Mutating a minibinder against a Kribbella sigma-70 region 4 protein

The target is an RNA polymerase sigma-70 region 4 domain-containing protein from Kribbella, possibly represented here by just one domain.

Target sequence: MSYDRALVEHLLPTLWDPGAVYGVPVPTAPPADMPKGSTNKKEGNVLFAHLADIRAGWFETDLTDNERRALLLRFGLDWTESEIATNQGTSQSRISVRLYTGVGKIVAQLNGGEFVEDAA

Starting minibinder, 77 residues: EEEEEEEESAEGMSREEREDKLLYITKVLLELIKKYREGEEHQELVDRLFQAADAFQNGDIEALDFIDKFIEEFRNQ

Structure prediction before any mutation:
Amino acid sequence: MSYDRALVEHLLPTLWDPGAVYGVPVPTAPPADMPKGSTNKKEGNVLFAHLADIRAGWFETDLTDNERRALLLRFGLDWTESEIATNQGTSQSRISVRLYTGVGKIVAQLNGGEFVEDAA
Amino acid sequence: EEEEEEEESAEGMSREEREDKLLYITKVLLELIKKYREGEEHQELVDRLFQAADAFQNGDIEALDFIDKFIEEFRNQ
Repeated sequence: MSYDRALVEHLLPTLWDPGAVYGVPVPTAPPADMPKGSTNKKEGNVLFAHLADIRAGWFETDLTDNERRALLLRFGLDWTESEIATNQGTSQSRISVRLYTGVGKIVAQLNGGEFVEDAA
Repeated sequence: EEEEEEEESAEGMSREEREDKLLYITKVLLELIKKYREGEEHQELVDRLFQAADAFQNGDIEALDFIDKFIEEFRNQ
């Protein structure tokens, strides 16, 4: 299971706005072992897993307070980086880096957050 | 073994309940910012709510009392 920046950015708004779920891309390249014409349970389960994963990632990722607040404004209110910069008393360039770093931390958390294997 | 433990806060609040509360608090905060983004008085209240939400996320359970009172005041406006 892998997450990229674009997927994380589509999932973040769903934390605060259930309607944003319609903007989340459905996985389009399932493994070859997913049968064509099966029920949509597997597609629904993938989306459901993404929603659960983004929630876990939001709370488990070690975001700074500044990163968390910038992400809230960007993805919760859809503010531009310039608007966030004005609110936080800093430059747009610093907000761009802050958002990039925050999203990257979440991506890394989700890609490394698989189950712990027992020692065999 | 698999881990199925529910983590509870000192108040006995489950991890899921705490996360639900934090998301709700954040949603209220976002609505306040959207509604009152240019008011100087409301900016101070927004800052207080951010600080309280941060404290609650870091384990300060007493921040819930401030947060609950603040949300009730917001709804009464």

The site is mostly helical. Target W16, W58, F59, L72, L73, L77 and W79 form a hydrophobic surface, accompanied by charged R55, E60, D65, R68, R69 and E83. Binder helix 1 runs from target R55 and F59 to W79, while helix 2 faces target D65, R68 and R69.

All structures are computed, and every gain, loss or retention of binding is a prediction rather than a measurement. Each trial mutates the reference, the best design so far, and is compared with it.

Trial 1. The binder mutations are E11->K, T26->L, D54->F and F70->K. T26 rests against target W16 and L72, and D54 pairs with target R68 but lies near the like-charged D65. E11 and F70 have no stable target contact. The predicted effect is positive, and all four carry into the new reference. L26 meets target W58 and L72, F54 lies against target D65, R68 and R69, and neither lysine engages. Added hydrophobic packing and relief of charge repulsion are plausible causes, but cannot be separated.

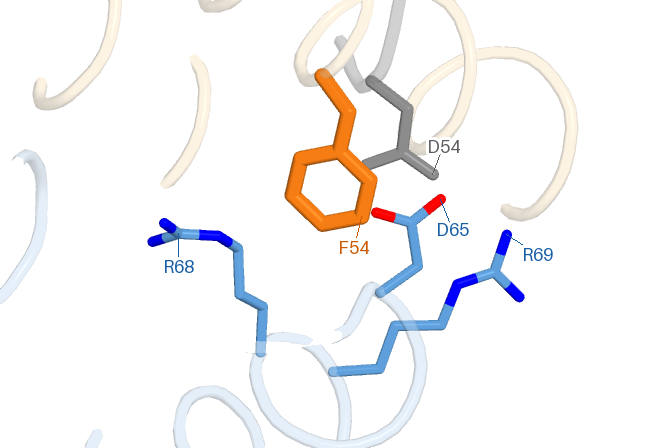
D54->F beside target D65, R68 and R69, with the old side chain gray, the new one orange and target residues blue. Throughout, dashed lines are the polar contacts of just the one model drawn; the text counts only contacts that most of the models share.

Trial 2. K27->W replaces a binder lysine that grazes target W16, and D47->W replaces the salt-bridge partner of target R69. By the model, the variant is much less likely to bind. It cannot be placed reliably on the target, perhaps because a charge pair is lost and two bulky rings need room.

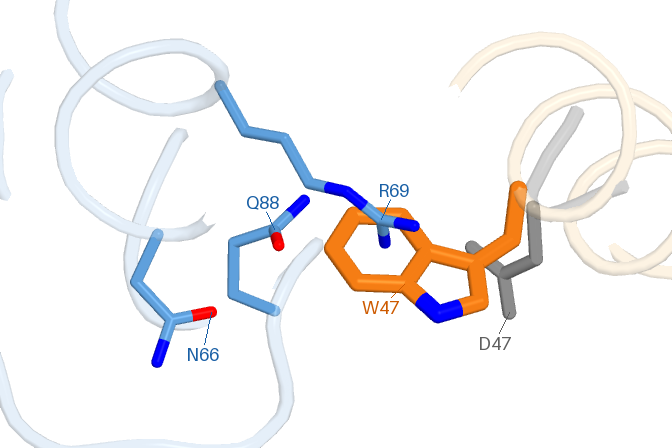
D47->W, overlaid on the reference pose, with target N66, R69 and Q88.

Trial 3. The binder takes R15->Y, E19->Q, K27->I and Q57->A. R15 and E19 form salt bridges with target E60 and R55 respectively, E19 and Q57 touch target F59, and K27 brushes target W16. The set is computed to be strongly unfavorable. No dependable complex emerges. Neutralizing two salt-bridge partners at once may be responsible.

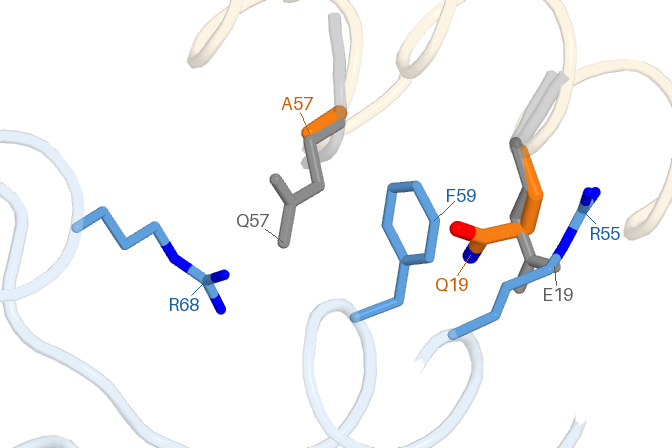
E19->Q and Q57->A, overlaid on the reference pose, with target R55, F59 and R68.

Trial 4. R15->K, L22->V, L23->E and L30->F all fall in binder helix 1. R15 pairs with target E60, L22 touches target F59, L23 meets target L15, R55 and F59, and L30 nestles among target W16, L72, G76 and L77. These mutations are predicted to impair binding severely, and the binder's placement becomes uncertain. Burying a charge at 23 and crowding the site at 30 are reasonable suspects.

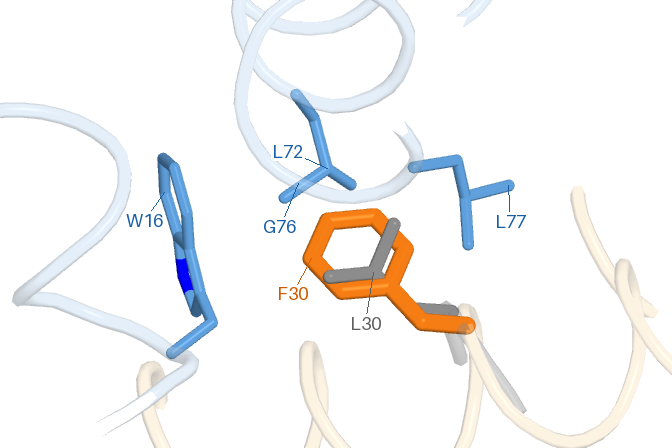
L30->F, overlaid on the reference pose, with target W16, L72, G76 and L77.

Trial 5. The binder mutations are E19->V, K27->R, R37->M and E40->F. E19 engages target R55 and F59, and R37 lies on target W79 while pairing with E83. K27 skims target W16, and E40 has no lasting partner. The predicted effect is strongly negative. With no reliable structure, one inference is that salt bridges at both ends of helix 1 matter, since valine and methionine cannot replace them.

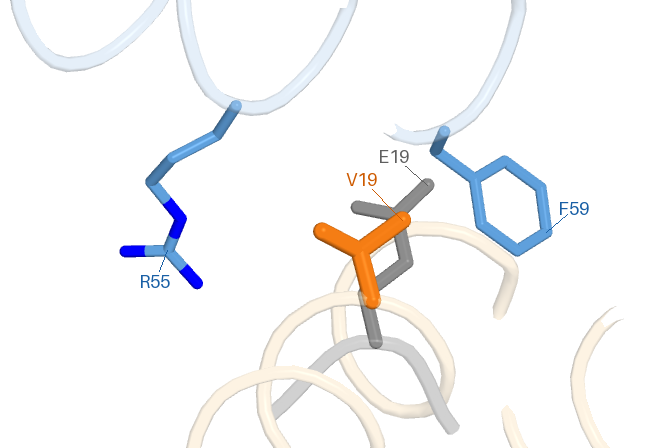
E19->V with target R55 and F59.

Trial 6. E19->D, E40->D, F50->R and F54->L go into the binder together. F50 covers target R69 and L72, F54 meets target D65, R68 and R69, E19 contacts target R55 and F59, and E40 is unengaged. The model rates this variant far less likely to bind and finds no convincing arrangement. An arginine at 50 may repel target R69 while giving up aromatic packing, and the shorter acid at 19 may reach target R55 poorly.

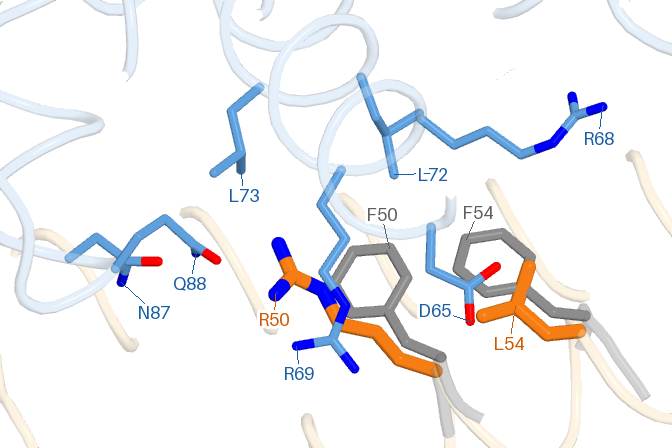
F54->L and F50->R, overlaid on the reference pose, with target D65, R68, R69, L72, L73, N87 and Q88.

Trial 7. L30->R changes the binder leucine among target W16, L72, G76 and L77, and D47->E lengthens the acid paired with target R69. The pair is computed to be unfavorable. E47 keeps its salt bridge, while R30 gains one with target D17 and a hydrogen bond to the target G76 backbone. However, R30 leaves target W16 and L72, and binder I33 loses target L73, although binder L26 picks up W16. The new polar contacts apparently do not repay the lost hydrophobic packing.

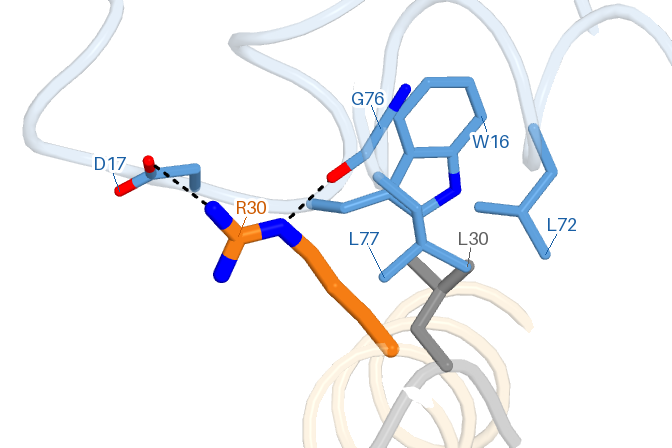
L30->R with target W16, D17, L72, G76 and L77.

Trial 8. The binder takes L26->V, at its contact with target W58 and L72, and R37->K, at its contact with target W79 and E83. Binding is predicted to be impaired. V26 touches target W16 and L72 but no longer W58, and K37 holds no stable contact. Leucine's reach may matter, as may arginine's flat guanidinium group, which can both lie on a ring and pair with an acid.

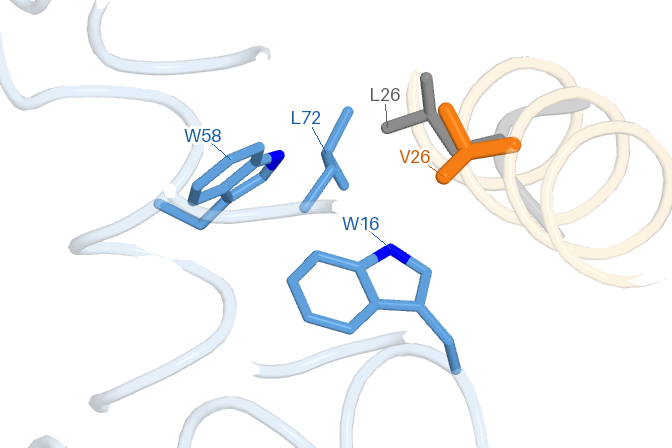
L26->V with target W16, W58 and L72.

Trial 9. The binder mutations are E16->Y, E19->Y, D20->T and Q57->E. Target R55 is held by the backbone of E16 and the charges of E19 and D20, while E19 and Q57 touch target F59. The predicted effect is large and negative. No trustworthy binding mode remains, plausibly because target R55 loses both acidic partners.

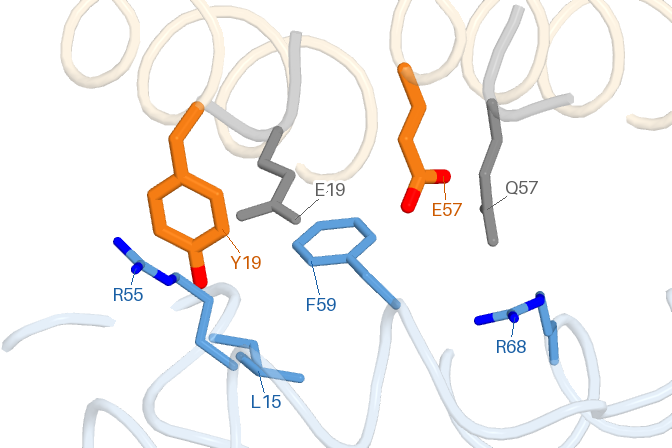
E19->Y and Q57->E with target L15, R55, F59 and R68.

Trial 10. L30->H alters the binder's contact with target W16, L72, G76 and L77, and Q43->S alters a marginal one with target N87. The variant is computed to be highly unfavorable, with no reliable placement. Histidine is the likelier cause, as its polar ring should suit this hydrophobic patch poorly.

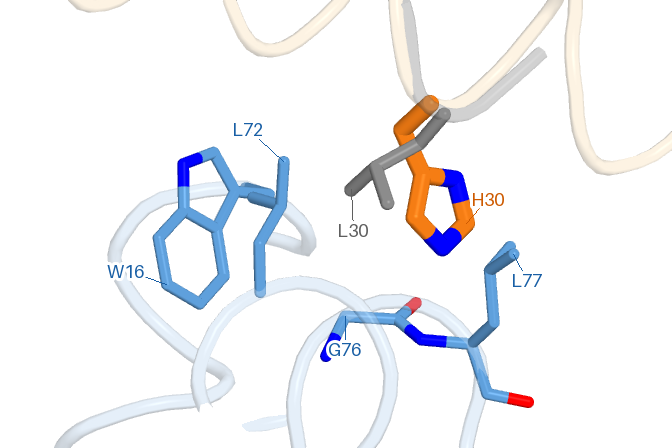
L30->H, overlaid on the reference pose, with target W16, L72, G76 and L77.

Trial 11. L22->V shortens a binder side chain on target F59, and Q43->M replaces one that just reaches target N87. Predicted binding is essentially unchanged, and the reference stays. V22 still touches target F59 and M43 remains peripheral. This tolerance suggests that V22 is not the main problem in trial 4.

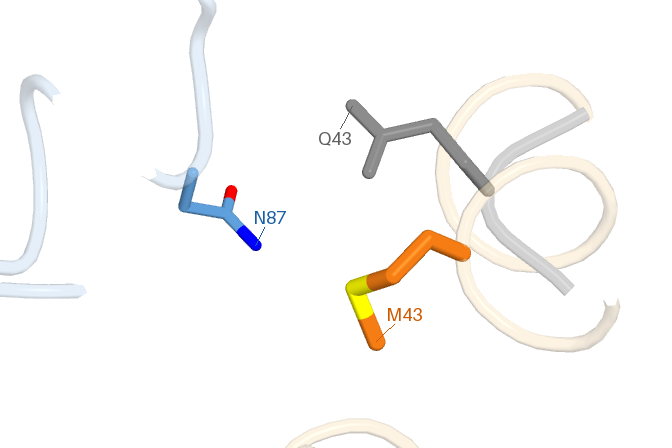
Q43->M with target N87.

Trial 12. The binder takes L23->V and R37->Q. L23 meets target L15, R55 and F59, and R37 engages target W79 and E83. By the model, the variant is less likely to bind. V23 retains only target F59, and Q37 keeps target W79 without the salt bridge. Either loss could account for the result.

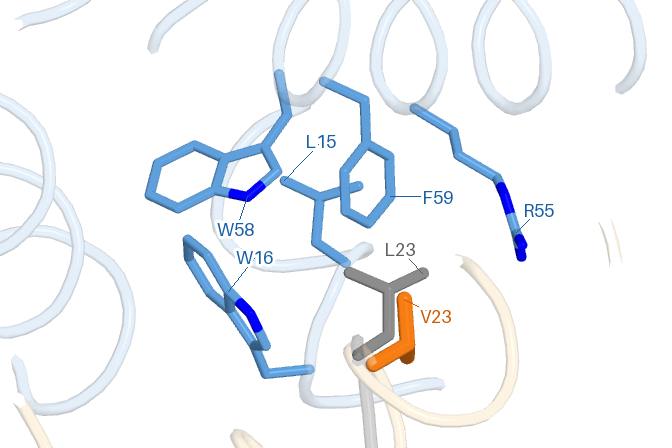
L23->V with target L15, W16, R55, W58 and F59.

Trial 13. The binder takes L22->V and F54->L. L22 rests on target F59, and F54 on target D65, R68 and R69. The pair is predicted to improve binding, and the variant becomes the reference. V22 keeps target F59, and L54 touches only target D65. Binder F50 gains target R68, while binder L23 loses target R55. Trial 11 points toward L54 as the contributor, perhaps by letting F50 settle, but the contacts do not clearly explain the gain. The trial 6 result therefore probably stems from its other mutations.

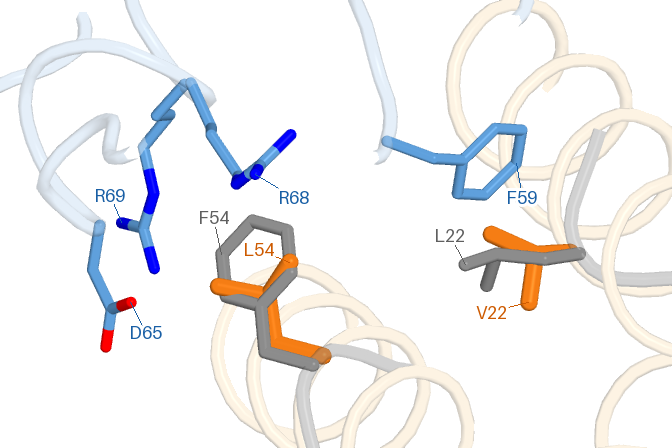
F54->L and L22->V with target F59, D65, R68 and R69.

Trial 14. The binder mutations are L23->V, K27->M, L30->W and L54->H. L23 touches target F59, K27 grazes target W16, L30 sits among target W16, L72, G76 and L77, and L54 meets target D65. The predicted effect is strongly negative, and the bound geometry is uncertain. Tryptophan may be too large at 30, though any of the four could contribute.

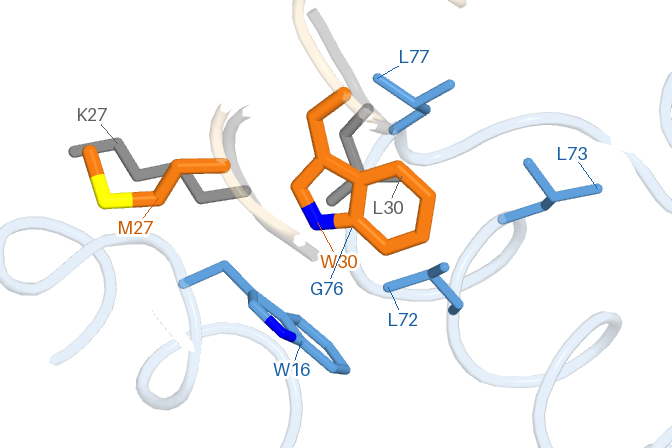
L30->W and K27->M, overlaid on the reference pose, with target W16, L72, L73, G76 and L77.

Trial 15. E19->R and D20->E change the binder acids paired with target R55. L30->V and I33->V shorten side chains that together cover target W16, L72, L73, G76, L77 and W79. The set is predicted to impair binding greatly. R19 switches to target E60, while E20 keeps target R55. V30 loses target L72 and G76, V33 loses target L73, binder L26 leaves target L72, and binder E16 loses its backbone hydrogen bond. Thinner hydrophobic packing probably contributes, despite new contacts from binder L23 to target R55 and binder K27 to target W16.

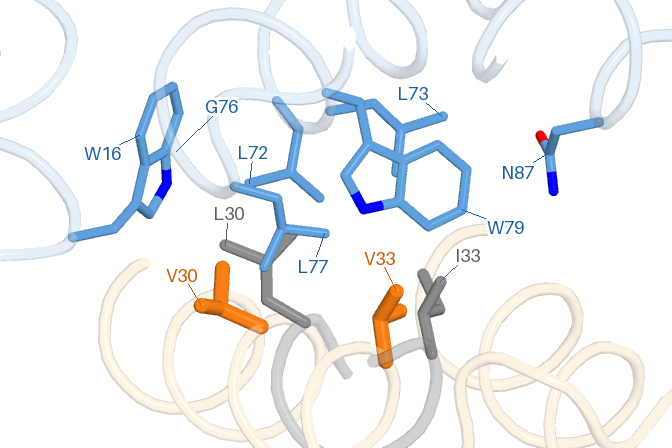
L30->V and I33->V with target W16, L72, L73, G76, L77, W79 and N87.

Trial 16. The binder takes E16->Y and L26->Y. E16 hydrogen-bonds through its backbone to target R55, and L26 lies against target W58 and L72. The pair is computed to be unfavorable. Both tyrosines keep these contacts, and Y16 adds packing against target R55, so the contacts offer no explanation. A poorer fit of the larger, more polar side chain at 26 is one possibility.

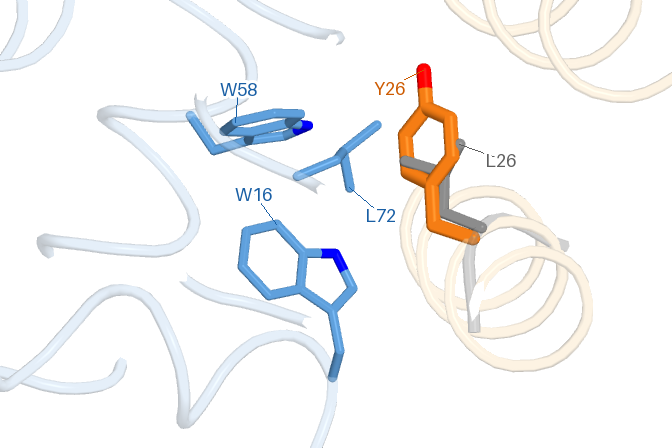
L26->Y with target W16, W58 and L72.

Trial 17. R15->N replaces a binder residue now only brushing target E60, and E16->P replaces the one whose backbone meets target R55. The predicted effect is about neutral, and neither is carried forward. N15 has no stable contact, while P16 preserves the hydrogen bond. Proline is probably tolerated because it sits near the start of the helix and still offers a backbone carbonyl.

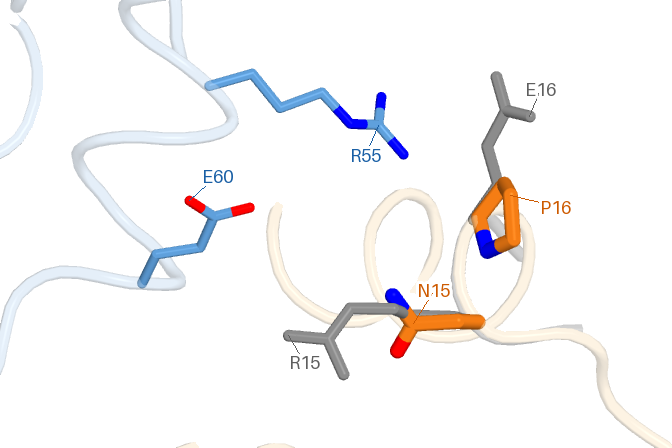
E16->P and R15->N with target R55 and E60.

The best design is the trial 13 variant, carrying E11->K, L22->V, T26->L, D54->L and F70->K relative to the start. By the model it is far more likely to bind than the starting design, and its interface is predicted with moderate confidence.

Final sequence: EEEEEEEESAKGMSREEREDKVLYILKVLLELIKKYREGEEHQELVDRLFQAALAFQNGDIEALDFIDKKIEEFRNQ

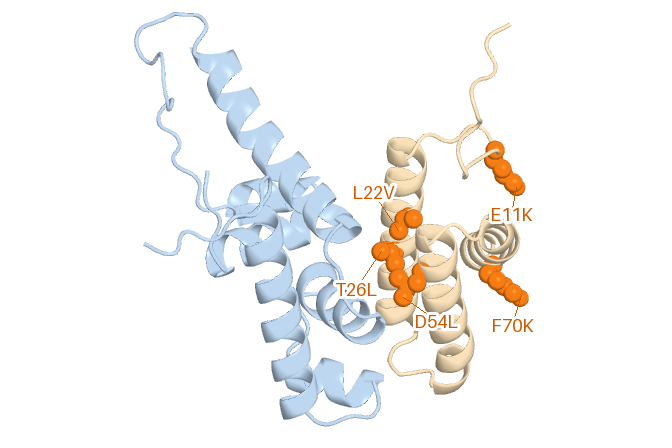
The final complex, with the target pale blue, the binder pale orange and side chains that differ from the start as orange spheres.

The predictions favor a binder with a ridge of medium-sized aliphatic side chains on helix 1: L23 on target F59, L26 on target W58 and L72, L30 among target W16, L72, G76 and L77, and I33 on target L73, L77 and W79. On helix 2 they favor F50 against target R68, R69 and L72, and a nonpolar residue at 54, preferably leucine, beside target D65. Around this core they favor complementary charges: binder E19 and D20 for target R55, binder D47 for target R69, and binder R37 for target E83. Binder positions 15, 16, 22 and 43 tolerate some substitution.

Because mutations come in groups, these individual preferences are inferences. The predictions argue against shrinking the ridge, putting rings or charges into it, or removing the salt bridges to target R55, R69 and E83. The most repeated warning is at binder position 30, where every variant that replaces leucine is predicted to bind less well.